The target was the bacterial ferric uptake regulation protein: MIPKVRPKSERKKVLELYLAKKHLKSTKQRDIIFDEFFNHPGQHITVEELYEKVKKQYPKIGYATIYRTLKLFKECGLAFERNFGDGKTRYEPVKFEGEHHDHMICVGCGRIIEFENQRIEYYSREVARLNGFEVLNHKLELYGYCGSCREKKKEGANNL

The starting binder was a 63-residue minibinder: NNKPDSDIVLERVRIIENPQGITLIIQTKFYKDGTVLLTTTIIDKDGKTIEGSYDMTLEEYEQ

The binder laid its sheet against a target helix bearing Glu10, Lys13, Val14 and Leu17, and reached the neighbouring Lys74, Phe80 and Phe96. Its first strand paired with the target backbone at Glu114 and Glu116, and it also touched the target's N-terminal segment. Nothing here was measured: structures and binding effects alike were computational predictions. Each mutant was built on, and compared with, the best design so far, called the template. Substituted residues always belong to the binder.

## Mutant 1

The substitutions were Glu11 to Leu and Leu24 to Asn. Glu11 had a salt bridge with target Arg111, and Leu24 rested on target Val14 and Phe96. The predicted strength of binding persisted, and the template stayed. Leu11 gave up the bridge but kept its backbone pairing with target Glu114. Asn24 retained leucine's partners and hydrogen-bonded to the backbone of target Cys76. Asparagine resembles leucine in shape, which may explain the tolerance.

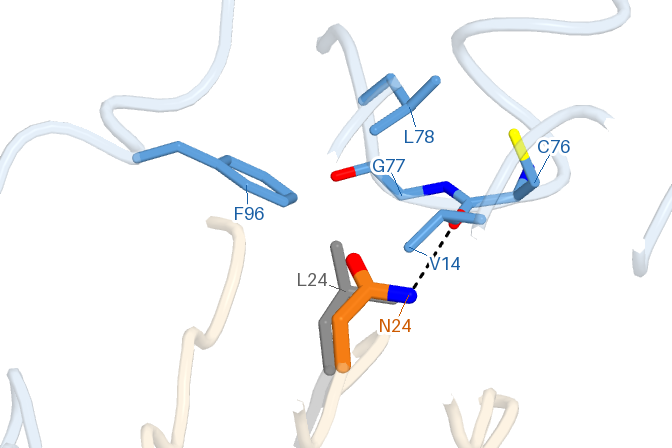
Leu24 to Asn near target Val14, Cys76 and Phe96, with the old side chain gray, the new one orange and target residues blue. Throughout, dashed lines are the polar contacts of just the one model drawn; some don't hold up in repeat predictions, and the text doesn't count them.

## Mutant 2

Leu10, which touched target Pro3, went to Arg, and Leu24, on target Val14 and Phe96, went to Tyr. The pair sharply reduced modelled binding, and no reliable pose emerged. A tyrosine ring might have been too bulky for leucine's place, though the arginine could also have been responsible.

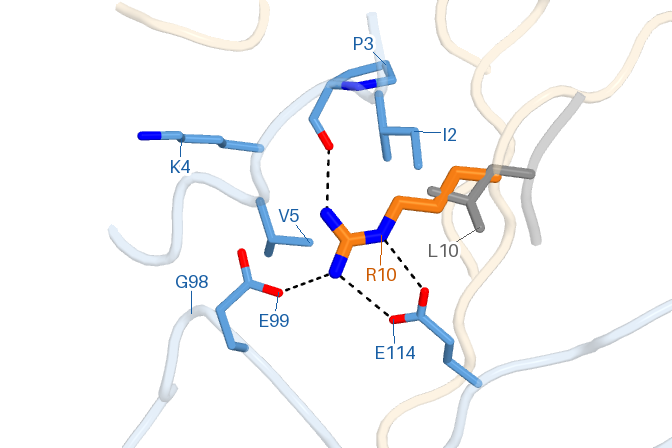
Leu10 to Arg near target Pro3, Val5 and Glu114.

## Mutant 3

Asp5 to Trp was combined with Thr28 to Lys. Asp5 had a salt bridge with target Arg111 and a hydrogen bond to Ser148, while Thr28 only grazed target Glu10. Affinity was estimated to be lower than the template's. Trp5 leaned on target Cys109, and Lys28 bridged to Glu10. The new ion pair perhaps failed to repay the loss of the aspartate's polar contacts.

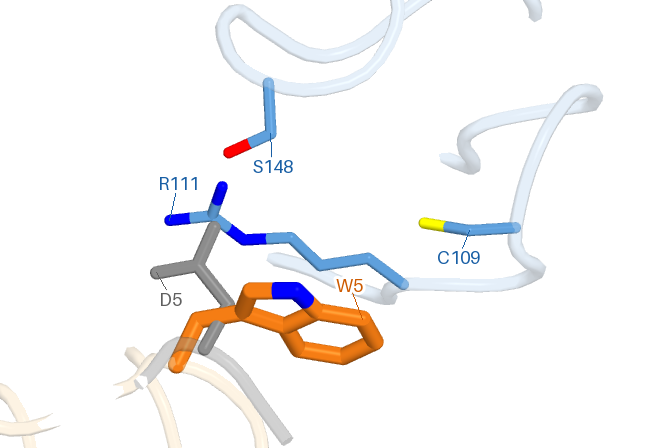
Asp5 to Trp beside target Cys109, Arg111 and Ser148.

## Mutant 4

Leu10, against target Pro3, became Tyr, and Gln20 became Glu. The glutamine had touched target Phe80 and hydrogen-bonded to the Lys74 backbone. Together they were predicted to strengthen binding, and this mutant became the template. Tyr10 spread across target Ile2, Pro3 and Glu114, hydrogen-bonding to the last. Glu20 lay against target Lys74 and Phe80 and bonded to the Glu81 backbone. Either the broader aromatic contact or an acid near the lysine could have helped.

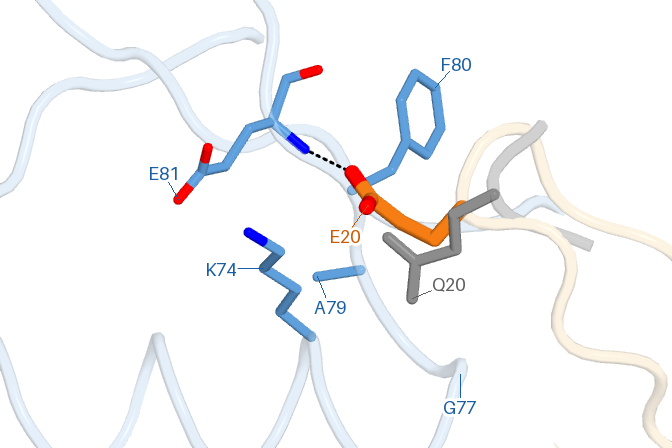
Gln20 to Glu among target Lys74, Phe80 and Glu81.

## Mutant 5

This mutant carried Phe30 to Ile, Ile50 to Thr, Glu51 to Asp and Met56 to Asn. On the target, Phe30 had touched Pro3, Ile50 had covered Leu17, Tyr18 and Lys21, Glu51 had brushed Leu17, and Met56 had met Lys13. Computed binding strength shrank drastically, leaving no dependable pose. Shorter, more polar residues at 50 and 56 plausibly stripped nonpolar cover from the target helix, but the four effects could not be separated.

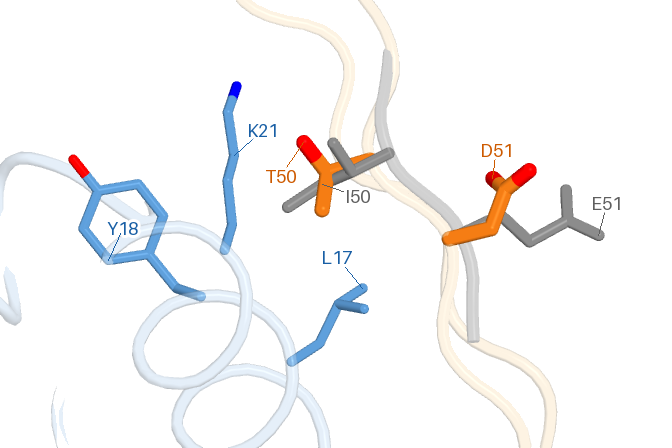
Ile50 to Thr and Glu51 to Asp near target Leu17, Tyr18 and Lys21, overlaid on the earlier pose.

## Mutant 6

Asn18 went to Leu and Glu62 to Trp. Asn18 had touched target Val94 and hydrogen-bonded to the Gly77 backbone, and Glu62 had lain against target Arg6. Predicted binding was greatly reduced, and the binder could not be placed with confidence. Leucine cannot make that side-chain hydrogen bond, and tryptophan may have crowded the arginine.

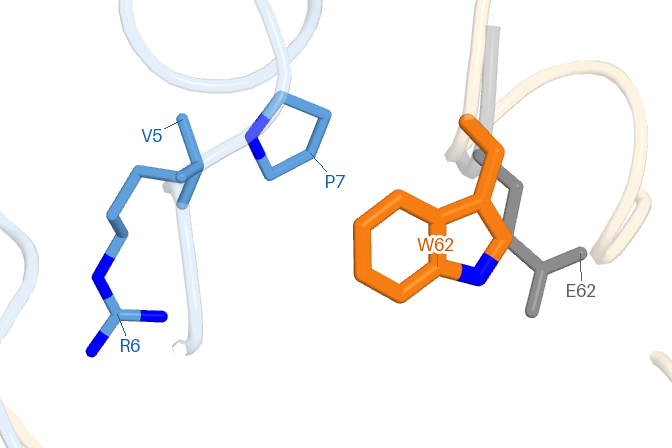
Glu62 to Trp beside target Val5, Arg6 and Pro7.

## Mutant 7

Ile15 to Tyr accompanied Leu24 to Tyr. Ile15 paired with the backbone of target Glu116 and touched Asn117, while Leu24 sat among target Val14, Gly77 and Phe96. Estimated affinity was far below the template's, with no credible pose. Tyr24 had now fared badly with different companions, raising the suspicion of crowding without clearing Tyr15.

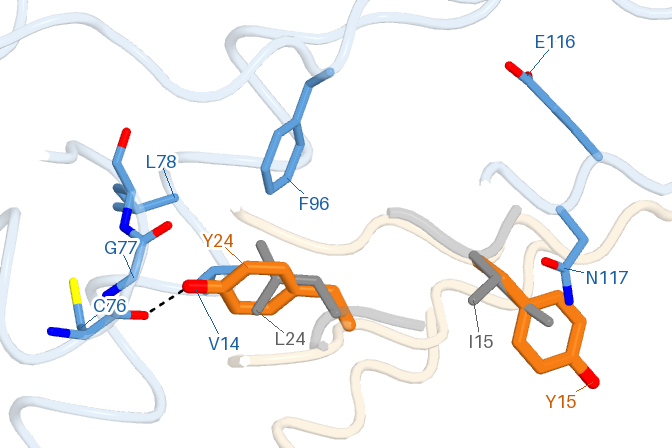
Leu24 to Tyr and Ile15 to Tyr, with target Val14, Phe96, Glu116 and Asn117.

## Mutant 8

Thr28, at the fringe of target Glu10, became Lys, and Ile42 became Met. The isoleucine had nestled among target Val14, Leu17, Tyr18 and Cys76. The substitutions weakened modelled binding severely, and the binder shifted. Lys28 bridged to target Glu10 and Glu97, while Met42 left Val14 and Cys76 and reached Lys21. A long, flexible methionine may have filled this hollow less well, or the lysine may have drawn the binder out of position.

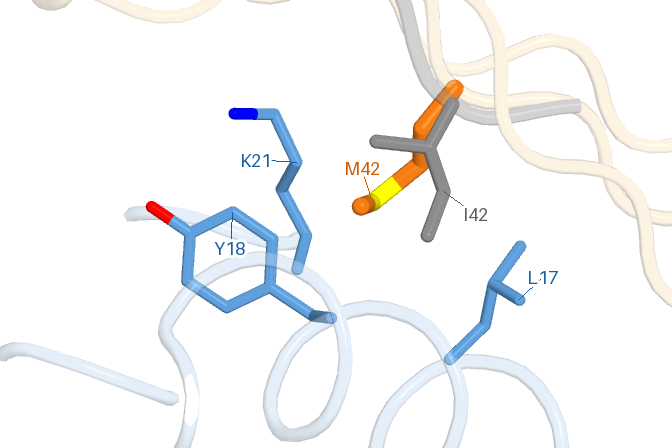
Ile42 to Met near target Leu17, Tyr18 and Lys21, with the old binder overlaid on the new pose.

## Mutant 9

The substitutions were Ile8 to Gln, Arg12 to Glu, Glu20 to Asp and Glu62 to Ser. Ile8 had skimmed target Arg111, and Arg12 had bonded to the backbone of target Pro3 and Lys4. Glu20 had lain against target Lys74 and Phe80, and Glu62 against Arg6. Predicted binding strength grew, and all four entered the template. Glu12 formed a salt bridge with target Arg6, despite lying near the acidic Glu114, and Asp20 formed one with Lys74. Gln8 and Ser62 made only glancing contact. Better charge pairing was a likely reason, though no substitution was tested alone.

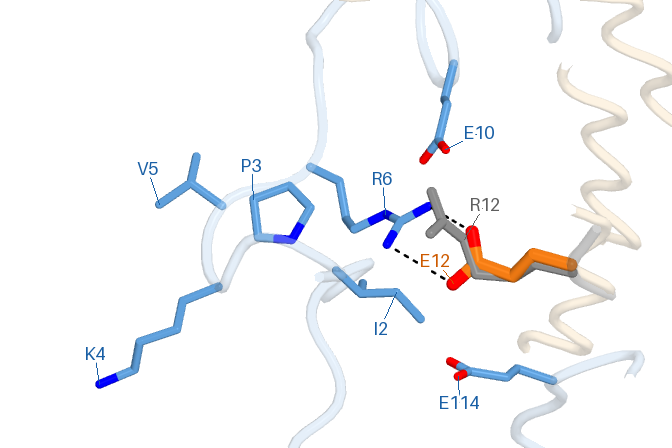
Arg12 to Glu near target Pro3, Lys4, Arg6 and Glu114.

## Mutant 10

Glu12, the partner of target Arg6, was shortened to Asp, and Gln63, which paired backbone to backbone with target Lys8, became Lys. This greatly reduced computed binding. Asp12 kept the salt bridge, but Lys63 lost the pairing and merely brushed target Ser9. A positive charge beside this basic stretch may have loosened the binder's tail, or the shorter acid may have strained the fit.

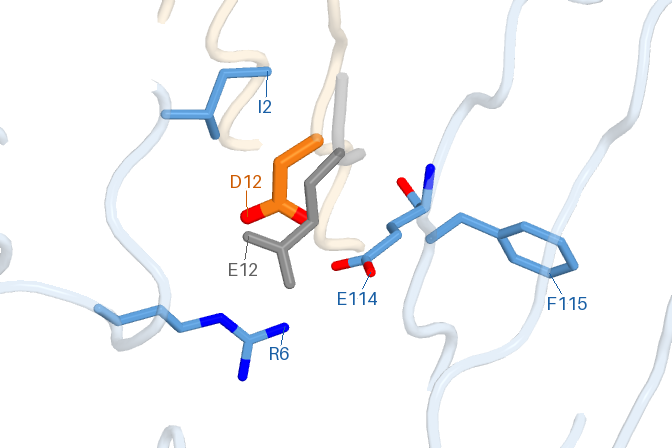
Glu12 to Asp with target Arg6 and Glu114.

## Mutant 11

Glu51 to Gln and Ser62 to Arg altered residues that scarcely reached target Leu17 and Pro7, respectively. Affinity was estimated to be lower than the template's. The contacts stayed just as slight and did not explain the drop. Both substitutions made the binder more positive, possibly a drawback against a lysine-rich site.

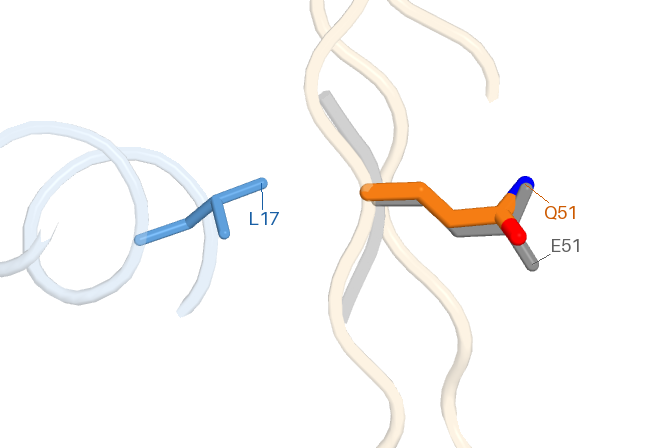
Glu51 to Gln beside target Leu17.

## Mutant 12

Here Ile15 went to Thr, Glu17 to Trp, Glu51 to Ile and Glu60 to Gln. Ile15 had lain along target Glu116 and Asn117, Glu17 had bridged to target Arg119, and Glu51 and Glu60 had grazed target Leu17 and Ser9. The set was predicted to weaken binding drastically, and it yielded no trustworthy pose. Removing three acids, including the partner of Arg119, may have spoiled the charge match.

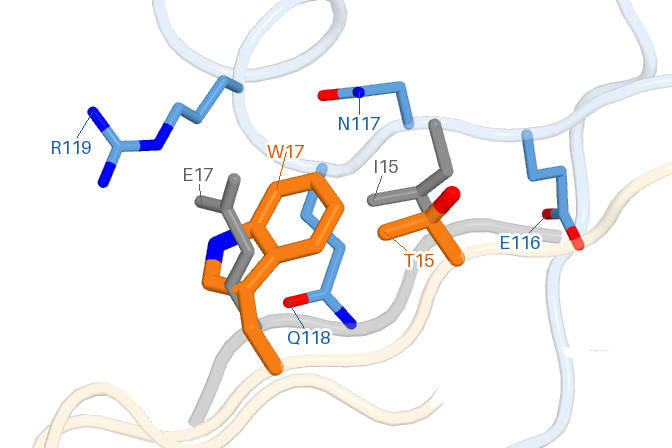
Glu17 to Trp and Ile15 to Thr near target Glu116, Asn117 and Arg119, overlaid on the earlier pose.

## Mutant 13

This mutant combined Glu17 to Asn, Leu24 to Tyr, Ile26 to Ala and Thr40 to Lys. On the target, Glu17 had bridged to Arg119, Leu24 and Ile26 had shared Phe96, and Thr40 had rested on Lys13 and Val14. Modelled binding strength fell steeply, with no settled pose. Besides the suspect Tyr24, alanine could have left a cavity, and Lys40 would have faced the like charge of target Lys13.

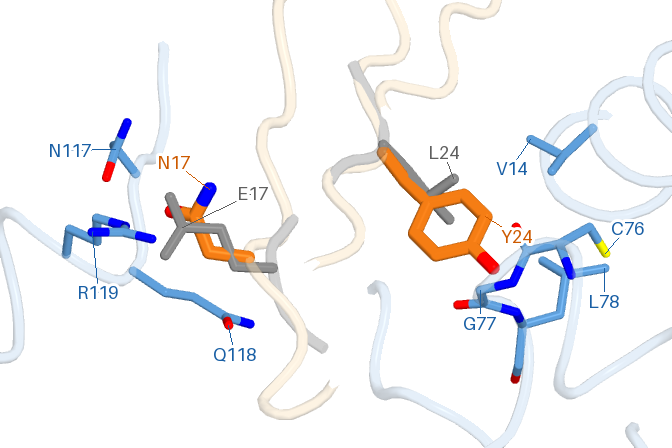
Leu24 to Tyr and Glu17 to Asn near target Val14, Gly77 and Arg119, overlaid on the earlier pose.

## Mutant 14

Glu11, which touched target Ile113, became Gln, and Thr40, on target Lys13 and Val14, became Val. The pair improved predicted binding and was carried into the template. Gln11 held no consistent contact, while Val40 kept threonine's partners and added target Leu17. Valine puts a methyl where threonine has a hydroxyl, which probably suited this nonpolar patch, although its effect was not isolated.

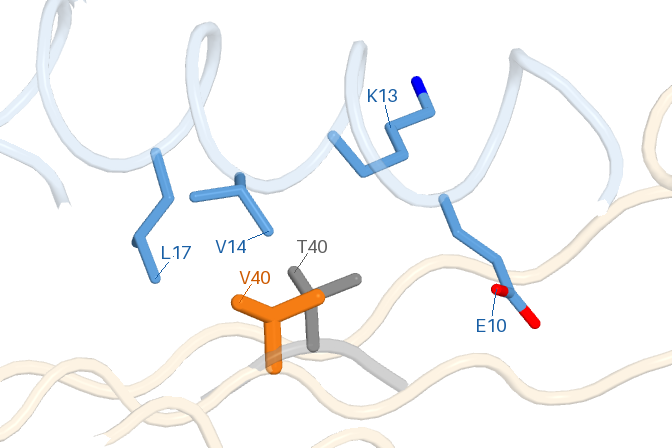
Thr40 to Val against target Lys13, Val14 and Leu17.

## Mutant 15

Pro19 to Leu came with Leu24 to Val. Pro19 had lain on target Phe80, and Leu24 on Val14 and Phe96. Estimated affinity was much lower than the template's. Leu19 still met Phe80, but Val24 touched only target Gly77, and binder Asp20 lost its bridge to target Lys74. Valine was apparently too short, and removing proline may also have relaxed the loop carrying Asp20.

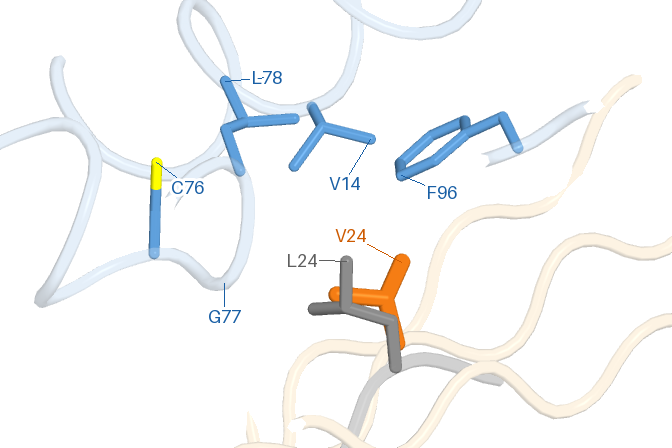
Leu24 to Val near target Val14, Gly77 and Phe96.

## Mutant 16

Gln11, without a regular partner, reverted to Glu, and Ile16, on target Phe96, became Thr. This weakened computed binding greatly. Glu11 regained target Ile113 and the backbone pairing with Glu114, and Thr16 touched target Val94 and Phe96. However, binder Asn18, Val40 and Ile42 each lost some packing. A hydroxyl may have been a poor neighbour for the phenylalanine ring.

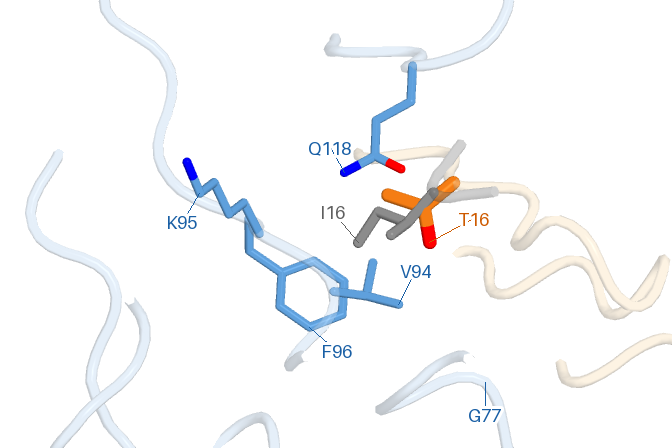
Ile16 to Thr beside target Val94 and Phe96.

## Mutant 17

Tyr10 went back to Leu and Gln11 to Glu; neither had a lasting target contact in this template. Predicted binding strength held about level, and the template was kept. Leu10 grazed target Glu114, and Glu11 again paired with that residue's backbone. These positions seemed permissive by now, which pointed toward Thr16 as the likelier liability in the previous mutant.

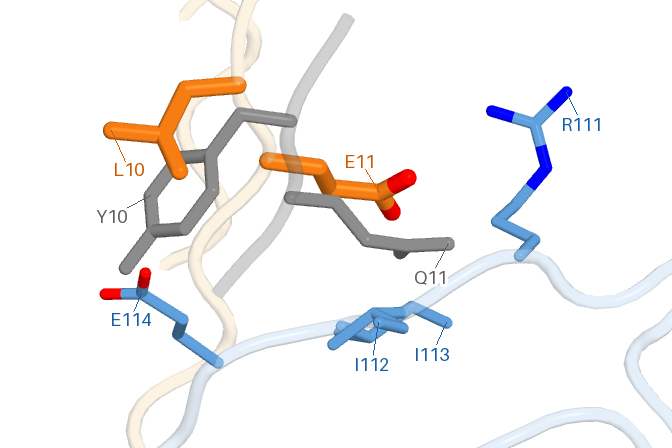
Gln11 to Glu and Tyr10 to Leu along target Arg111, Ile113 and Glu114.

## Mutant 18

Glu12, bridged to target Arg6, became Lys, and Glu17, by now without a stable partner, became Arg. The double charge reversal sharply reduced modelled binding. Lys12 abandoned Arg6 for target Val5 and Glu114, while Arg17 lay against the like-charged target Arg119. The lost attraction and added repulsion probably both contributed.

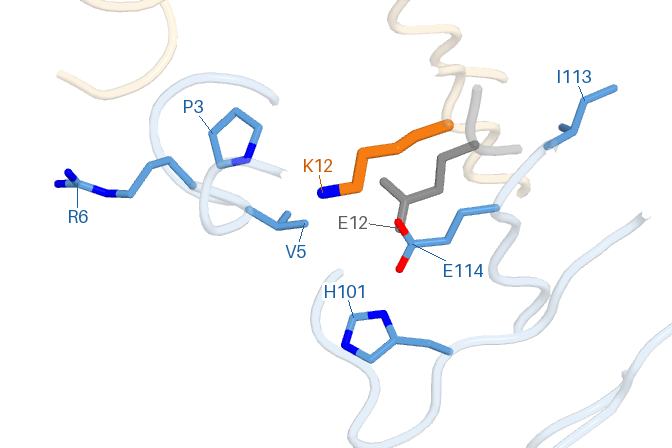
Glu12 to Lys near target Val5, Arg6 and Glu114.

## The resulting design

The best design overall was mutant 14: NNKPDSDQVYQEVRIIENPDGITLIIQTKFYKDGTVLLTVTIIDKDGKTIEGSYDMTLEEYSQ

It differed from the start by Ile8 to Gln, Leu10 to Tyr, Glu11 to Gln, Arg12 to Glu, Gln20 to Asp, Thr40 to Val and Glu62 to Ser. It was predicted to bind far better, through a confidently modelled interface that no longer included the strand pairing with target Glu114 and Glu116.

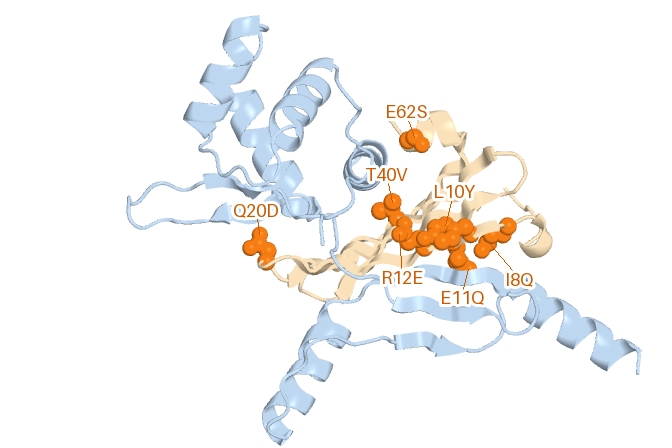
The final complex, with the target pale blue, the binder pale orange and side chains that differ from the start as orange spheres.

Although substitutions always came in groups, the predictions favored a closely fitted, nonpolar sheet face. Binder Val40, Ile42 and Ile50 covered the target helix around Val14 and Leu17, while Ile16, Leu24 and Ile26 met target Phe96. Position 24 seemed to need leucine's size and shape, since asparagine was tolerated whereas mutants with tyrosine or valine fared badly.

At the rim, the predictions favored acids facing the target's basic residues: binder Glu12 for Arg6, and Asp20 for Lys74 with Pro19 beside it on target Phe80. Binder Arg14 bridged to target Glu10, and Tyr61 and Gln63 held the start of the target helix. Positions 10 and 11 allowed some latitude. The changes to avoid, on these predictions, were bulk at 24, smaller polar residues at 16 and 50, and added positive charge at 12, 17, 28 or the binder's C-terminus.